# A nanobody against the DUF3293 domain-containing protein of Leptospira wolffii

The nanobody covered a surface of the Leptospira wolffii DUF3293 domain-containing protein where loops, strand residues and a helix face presented leucines, tryptophans and several acidic side chains. All structures and outcomes described here were computed, not measured.

Target sequence: MNLDLDSDSLRRAYLRTEYITYKPSFSIRVGRTHPGLDEFLSSKGVYSWVFLTAWNPGSILLTLEENKIRNSELIRELGNFESIEGEGKAEDWKEESFLVFGIDLRNALELAKKFGQNAIVFGTYAKPAELVFVSK

Starting nanobody: QGQLVESGGGLVQPGGSLRLSCADAGDTLGTVATAWYRQAPGKERELVARIRYSGSTKYADFVKGRFTISRDNAKSTLYLQMNSLKPEDTAMYYCARPQRPLPDPYYWGQGTRVTVSA

The predicted pose of the binder on its target:
């Protein structure tokens, strides 16, 4: 599969993606700060987060059943990291996902790599959400 | 997995009707937009109709009013009801969907042929 590596097109597509959670409800976008999320982080005594999914590794569309199984595995791999359910979405696609709290970038990238993800959304307290590409 | 298989094409007289089906074995219609495209000989593929996972639809100007896109998520099947067919509707018809995060169609079925002639 040949994903277009034109970084401007990919970046624009990711900038239009909304990363939401259900309970509590947050809406996260790359390149923005999120004061409501920052208050939530502070209330939990954590200062970093990642938005992560196991769906559709390498952007290869899997069946719904396969994706549900993969997300069940991701939850088990999260161990003691607290998370809440959400989805990444655009007009033409959505993927069930998790907002994971208190995980550092290195551990988040290792999980993303294990589950074949091309990129993650990572943030720290009061800083803009950042798109981070997974190597290899 | 996530494969799209079209069916329902055939030979039909002008003014006739056909219903195309696109089976989605991966059960993905609730999470990914899916569209019908067509390609006549010597021409580029062109959008016919699209349905987003939310259910919202869009039609190309040339087919508005004659064709209806719909889906049945329980059966994982996309449909195109084509009425009042014209010779210029003769084409190979494909269902297609994007590869995230890009909006352009990327995954294609094998197609089903529609021929409209006397």
């Amino acid at each position: 599969m040949n994903l277009d590596l034109d970084s401007d097109s990919l970046r624009r597509a990711y900038l239009r993606t909304e990363y939401i959670t259900y309970k509590p409800s947050f809406s996260i976008r790359v390149g923005r700060t999120h004061p409501g999320l920052d208050e939530f982080l502070s209330s939990k005594g954590v200062y970093s987060w990642v938005f992560l999914t196991a769906w559709n590794p390498g952007s290869i569309l899997l069946t719904l059943e396969e994706n549900k199984i993969r997300n069940s595995e991701l939850i088990r791999e999260l161990g003691n990291f607290e998370s809440i359910e959400g989805e990444g979405k655009a007009e033409d696609w959505k993927e069930e996902s998790f907002l994971v709290f208190g995980i550092d970038l290195r551990n988040a990238l290792e999980l993303a790599k294990k589950f074949g993800q091309n990129a993650i959304v990572f943030g720290t307290y009061a800083k803009p959400a950042e798109l981070v590409f997974v190597s290899k | 997995q996530g494969q799209l298989v079209e069916s329902g094409g055939g030979l039909v007289q002008p003014g006739g009707s056909l219903r195309l089906s696109c089976a989605d074995a991966g059960d993905t219609l609730g999470t990914v937009a899916t569209a019908w495209y067509r390609q006549a000989p010597g021409k580029e593929r062109e959008l016919v109709a699209r349905i987003r996972y939310s259910g919202s639809t869009k039609y190309a100007d040339f087919v508005k009013g004659r064709f209806t896109i719909s889906r049945d998520n329980a059966k994982s099947t996309l449909y195109l009801q084509m009425n009042s067919l014209k010779p210029e509707d003769t084409a190979m018809y494909y269902c297609a969907r994007p590869q995230r995060p890009l909006p352009d169609p990327y995954y294609w079925g094998q197609g089903t042929r529609v021929t409209v002639s006397a």

Residues were numbered sequentially along each chain, not by an antibody scheme. Each step was made on the best design so far, called the template, and compared with it.

## 1. Gly26Asp

In CDR1, Gly26 formed a backbone-to-backbone hydrogen bond with target Leu64. Gly26Asp was predicted to render the binder far less potent at binding, and was dropped. No reliable pose emerged, but this position may require a backbone conformation that favors glycine.

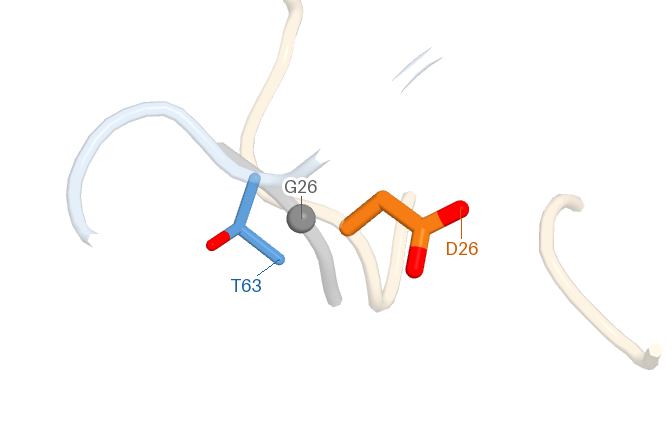
Gly26Asp near target Thr63, with the old side chain gray, the new one orange and target residues blue. Each close-up shows one of several predicted models, with close polar atoms joined by dashes; only those that persist from model to model count as bonds in the text.

## 2. Arg52Phe

Arg52 of CDR2 lay against target Glu91 and formed salt bridges with it and Asp92. The Arg52Phe mutant was expected to bind less avidly than the template, which stood. Its placement was uncertain, but phenylalanine cannot pair with carboxylates, a plausible cause of the loss.

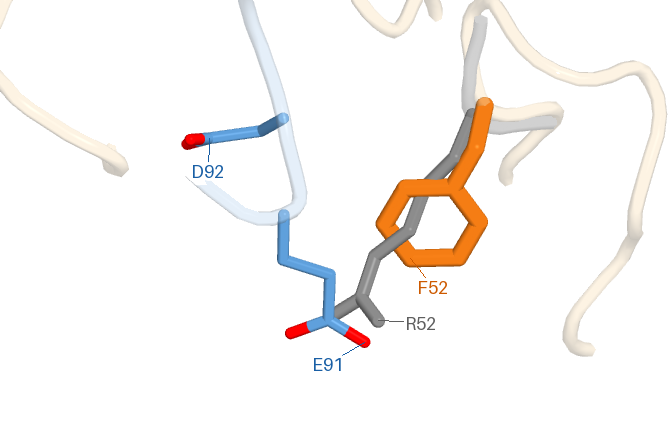
Arg52Phe beside target Glu91 and Asp92.

## 3. Tyr53Met

Tyr53 of CDR2 rested on target Asp92, Trp93 and Lys94 and hydrogen-bonded to the backbone of Ala90. The predicted change in binding for Tyr53Met was a decrease, so tyrosine stayed. New contacts could not be assigned with confidence. Methionine offers neither a flat ring nor a hydroxyl, and either may have mattered.

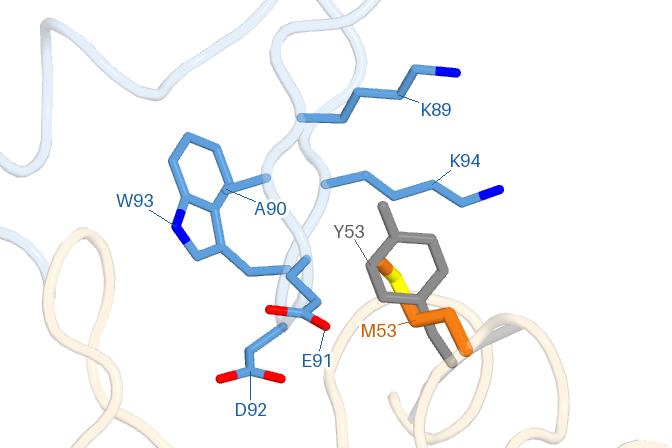
Tyr53Met along target Lys89 to Lys94.

## 4. Ala33Leu+Arg52Ser+Leu102His

Binder Ala33 met target Asp92 through packing and a backbone hydrogen bond, while binder Arg52 paired with Glu91 and Asp92. Leu102 of CDR3 grazed target Leu3, Ser9, Leu10 and Ala13. Together the mutations yielded a far looser predicted binder, with no dependable pose, and were discarded. Lost charge pairing or crowding near target Asp92 could have contributed.

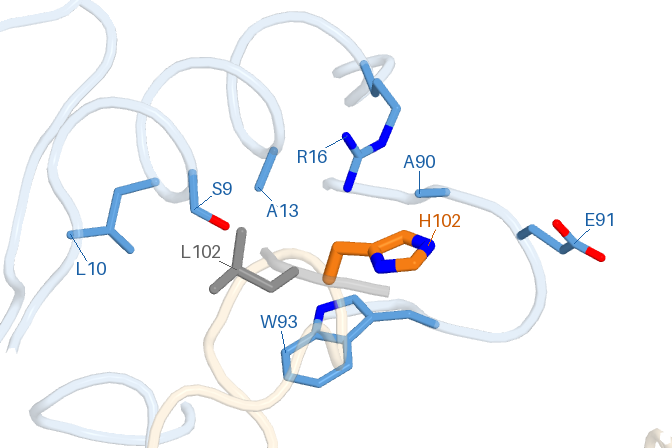
Leu102His near target Ser9, Leu10 and Ala13.

## 5. Asp27Pro+Arg97Gly+Tyr106Ile

Asp27 of CDR1 touched target Leu64, while Arg97 and Tyr106 of CDR3 touched target Leu61 and Met1, respectively. With all three replaced, computed affinity fell sharply, and the template was retained. The variant could not be placed reliably. Proline restricts a backbone and glycine loosens it, so either loop may have lost its shape.

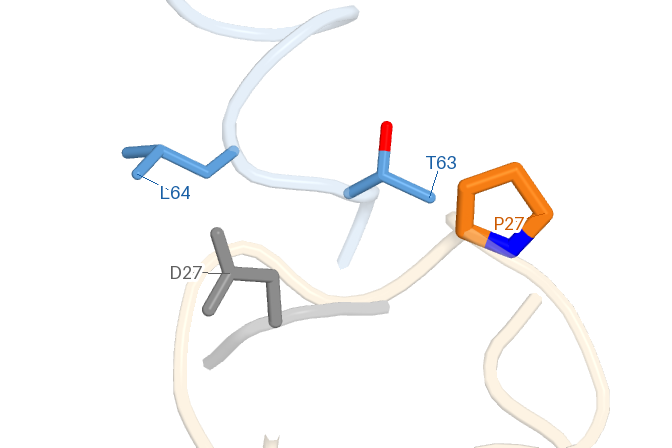
Asp27Pro near target Thr63 and Leu64, with the variant laid onto the earlier design's pose.

## 6. Gln99Tyr

Gln99 of CDR3 leaned on target Leu3. Gln99Tyr was predicted to make binding stronger, and the mutant became the template. The tyrosine residue hydrogen-bonded to the backbone of target Gly58, Ser59 and Ile60 and lay against Ser59, Ile60 and Leu61. This fit to the loop apparently outweighed a lost contact between binder Pro101 and target Ala13.

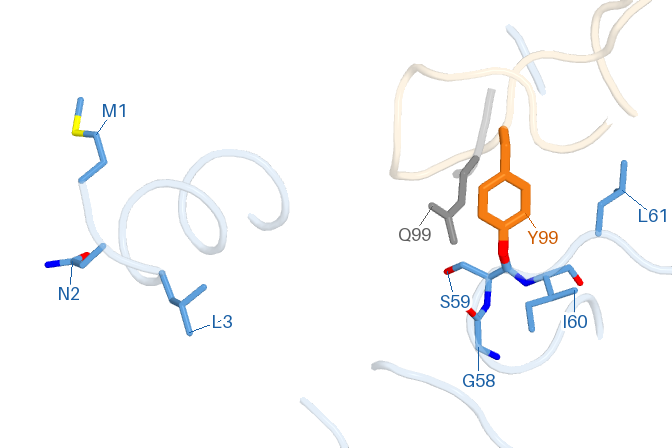
Gln99Tyr with target Leu3 and Gly58 to Leu61.

## 7. Arg100Pro+Pro101Tyr

In CDR3, Arg100 touched target Trp93 and formed a salt bridge with Glu95, while Pro101 touched target Leu10. The double mutant was expected to bind more avidly than the template and replaced it.

Pro100 nestled against target Asn56, Leu61, Trp93 and Glu95, with its backbone hydrogen-bonded to Ser59. Tyr101 reached target Ala13, Tyr14, Thr17 and Trp93 and hydrogen-bonded to Tyr19. Fuller packing on this partly aromatic surface probably compensated for the lost salt bridge, though neither mutation could be credited alone.

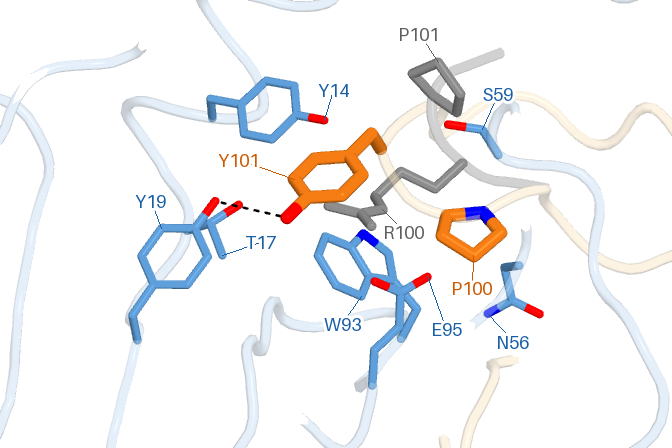
Arg100Pro+Pro101Tyr among target Tyr14, Tyr19, Asn56, Trp93 and Glu95.

## 8. Tyr99Gln

Binder Tyr99 now contacted target Leu3, Ser59 and Ile60. For the reversion Tyr99Gln, the predicted change in binding was essentially none, and the template kept tyrosine. Glutamine touched only target Ile60. Tyrosine's earlier hydrogen bonds had already disappeared in the remodelled CDR3, which may explain why it no longer offered an advantage.

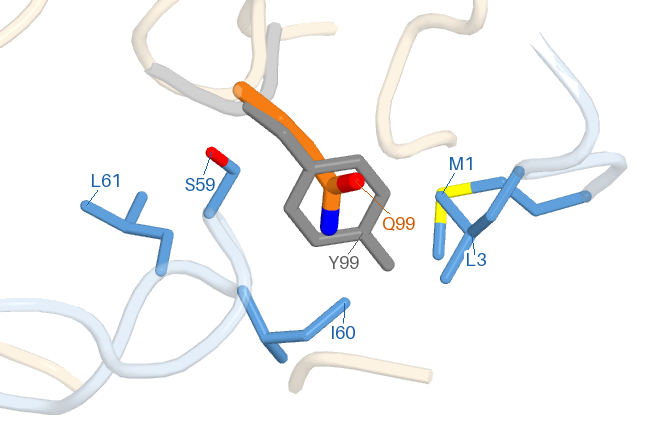
Tyr99Gln near target Leu3, Ser59 and Ile60.

## 9. Asp27Ile

Binder Asp27 sat against target Leu64. Asp27Ile yielded a far looser binder in the prediction and was set aside. Isoleucine contacted target Leu61 instead, binder Thr28 switched from Leu61 to Leu64, and binder Gly26 lost its backbone hydrogen bond. The hydrophobic, branched side chain seemed to have shifted CDR1 out of register.

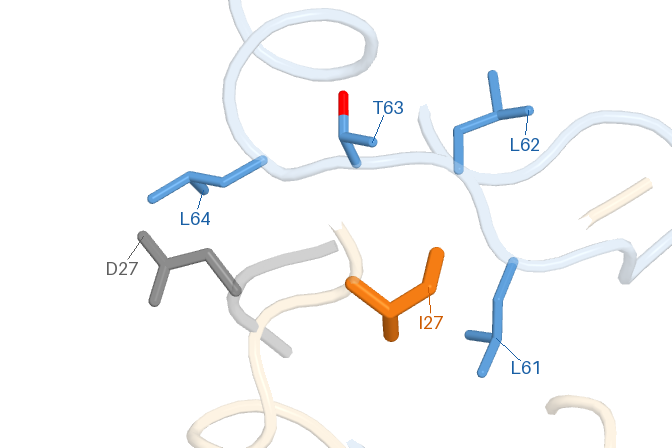
Asp27Ile beside target Leu61 to Leu64.

## 10. Thr31Ala+Tyr53Glu

Thr31 of CDR1 touched target Trp55 and Lys94, sharing a backbone hydrogen bond with the latter. Binder Tyr53 covered target Glu91 to Lys94 and hydrogen-bonded to Ala90. With both mutations introduced, modelled affinity fell steeply, and neither was kept. No trustworthy pose resulted. Reduced packing and repulsion between glutamate and the acidic target loop were both plausible causes.

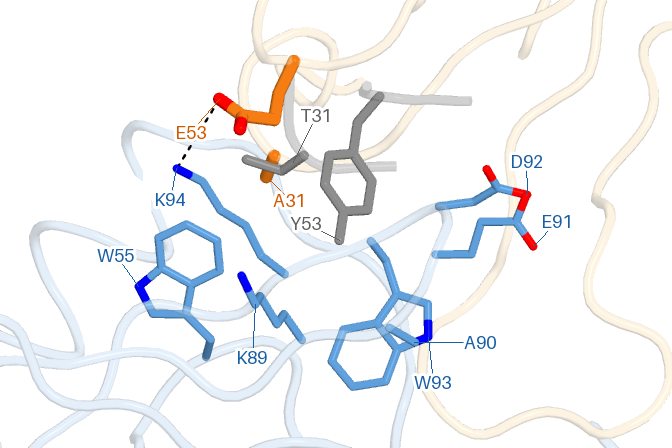
Thr31Ala+Tyr53Glu with target Trp55 and Lys89 to Lys94.

## 11. Tyr53Asp

Binder Tyr53, lying along that same acidic loop, was next changed alone. Tyr53Asp was predicted to render binding far weaker, leaving the template in place. Aspartate only brushed target Lys94. Although binder Arg50 gained a salt bridge with target Asp92, CDR1 lost the Gly26 and Asp27 contacts with target Leu64 and the packing of Thr31 against target Lys94. A short, negative side chain probably suited neither the shape nor the charge of this site.

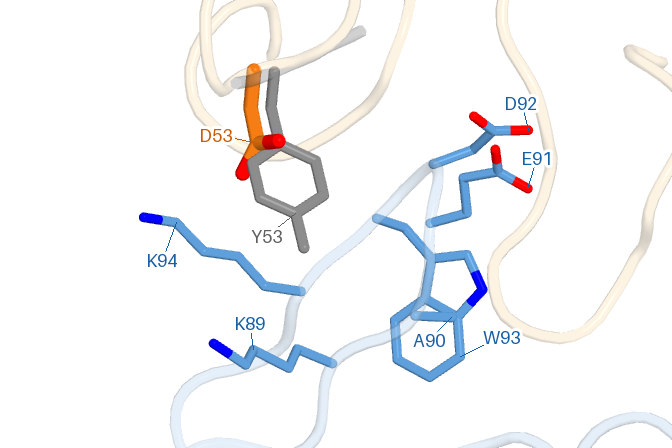
Tyr53Asp along target Lys89 to Lys94.

## 12. Tyr106Asp

Tyr106 of CDR3 rested on target Leu3. The Tyr106Asp mutant was expected to bind less avidly and was not adopted. Aspartate found no lasting partner. Binder Pro100 lost its hydrogen bond to target Ser59, and binder Tyr101 lost target Thr17 and Tyr19 while gaining a hydrogen bond to Glu95. Tyr106 may therefore have helped to position the rest of CDR3.

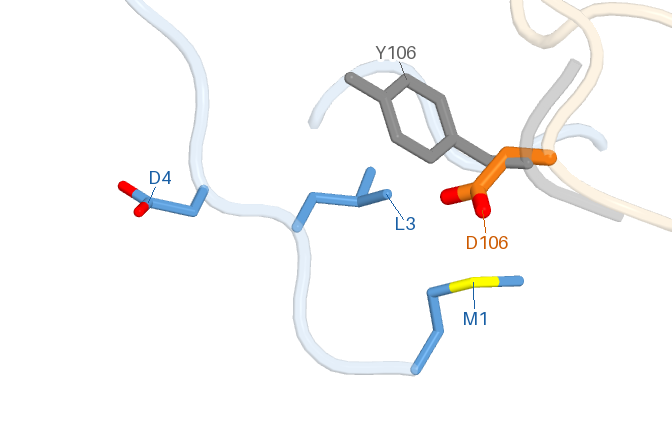
Tyr106Asp near target Met1, Leu3 and Asp4.

## 13. Pro100Asn+Tyr101Val

Binder Pro100 lay among target Asn56, Leu61, Trp93 and Glu95, and binder Tyr101 extended toward target Ala13, Tyr14 and Tyr19. The predicted change in binding for the pair of mutations was a large decrease, so the template stood. Asn100 touched target Ser59 and Ile60. Val101 took over much of proline's former site, with backbone hydrogen bonds to target Ser59 and Trp93. Vacating the tyrosine's site on the helix was a likely cost.

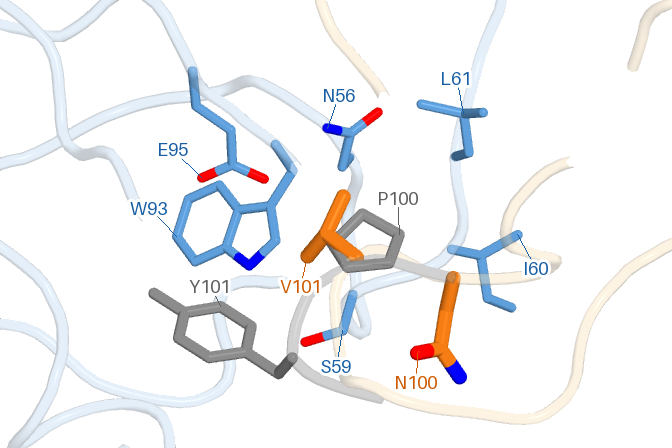
Pro100Asn+Tyr101Val near target Asn56, Ser59, Leu61 and Trp93, with the old binder laid onto the new pose.

## 14. Tyr99Gln+Leu102Arg+Pro105Tyr

Within CDR3, Tyr99 touched target Leu3, Ser59 and Ile60, Leu102 touched target Leu3 and Leu5, and Pro105 had no consistent partner. The three mutations yielded a tighter predicted binder, which became the template.

Gln99 hydrogen-bonded to the backbone of target Leu61. Arg102 did likewise with target Gly58 and lay against Ser59, while Tyr105 made no stable contact. Binder Val32 lost target Trp93, Tyr53 lost target Glu91, and Pro100 lost its bond to target Ser59. Long polar side chains suit exposed loop backbone and may have offset these losses, but the gain could not be assigned to one mutation.

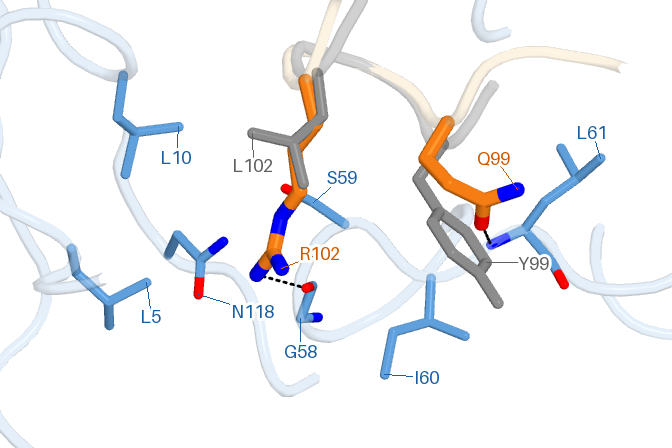
Tyr99Gln+Leu102Arg beside target Gly58 to Leu61.

## 15. Thr31Asn+Tyr101Thr

Binder Thr31 contacted target Trp55 and Lys94, while binder Tyr101 engaged target Ala13, Tyr14, Thr17, Tyr19 and Trp93. With both replaced, computed affinity dropped greatly, and the variant was discarded. Asn31 kept its backbone bond to target Lys94 but no longer packed against it. Thr101 hydrogen-bonded to target Ser59 but lost Thr17 and Tyr19, presumably for lack of reach. Either loss could have contributed.

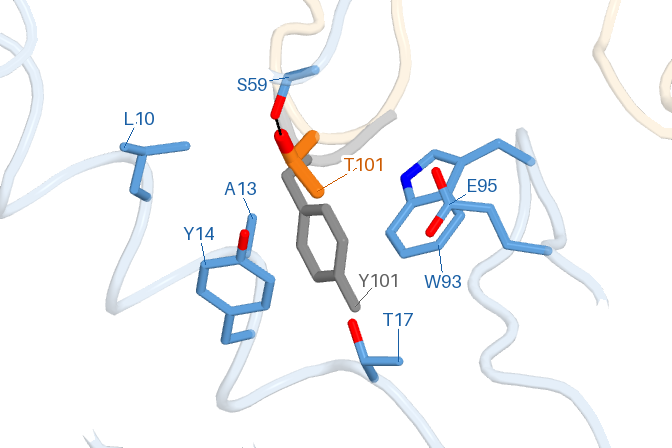
Tyr101Thr among target Ala13, Tyr14, Thr17, Ser59 and Trp93.

## 16. Val32His+Pro100Phe+Tyr101Ile

Val32 of CDR1 touched target Leu61, binder Pro100 met target Asn56, Leu61 and Trp93, and binder Tyr101 spanned the target helix and Trp93. The mutations were predicted to render binding far weaker and were not carried forward. His32 added a contact with target Trp93, but Phe100 now met target Ala13 and Trp93, and Ile101 met target Leu10 and Ser59. Binder Gln99 lost its hydrogen bond. The bulkier phenylalanine may have displaced CDR3, although its effect was not isolated.

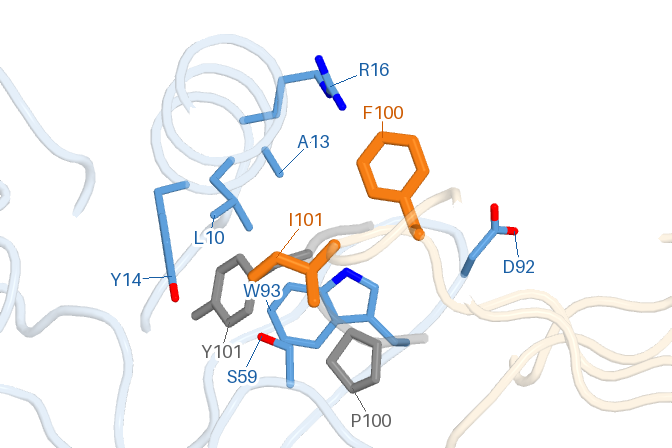
Pro100Phe+Tyr101Ile near target Leu10, Ala13, Ser59 and Trp93.

## The final design and the target's preferences

The best design of the series came from step 14. It differed from the start by Arg100Pro+Pro101Tyr+Leu102Arg+Pro105Tyr and was predicted to bind far better, with a confidently modelled interface.

Final nanobody: QGQLVESGGGLVQPGGSLRLSCADAGDTLGTVATAWYRQAPGKERELVARIRYSGSTKYADFVKGRFTISRDNAKSTLYLQMNSLKPEDTAMYYCARPQPYRPDYYYWGQGTRVTVSA

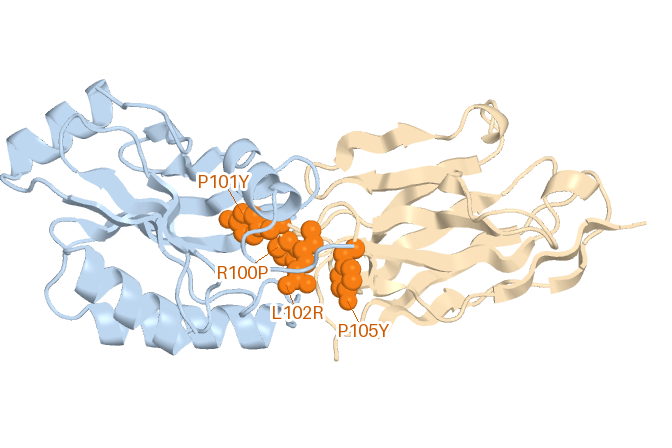
The final complex, with the target pale blue, the binder pale orange and side chains that differ from the start as orange spheres.

The predictions favored a CDR1 that preserved the backbone hydrogen bonds from Gly26, Thr31 and Ala33 to target Leu64, Lys94 and Asp92, with Asp27 retained. In CDR2 they favored a positive side chain at 52, facing target Glu91 and Asp92, and tyrosine's ring and hydroxyl at 53.

In CDR3 they favored a compact proline at 100 together with a tyrosine at 101 long enough to reach target Tyr19. Glutamine at 99 and arginine at 102, introduced alongside Tyr105, supplied hydrogen bonds to the target's loop backbone, though tyrosine also served at 99.

They disfavored aspartate at binder positions 26, 53 and 106, isoleucine at 27, loss of the charge at 52, and every tested combination that broke up the Pro100 and Tyr101 pair.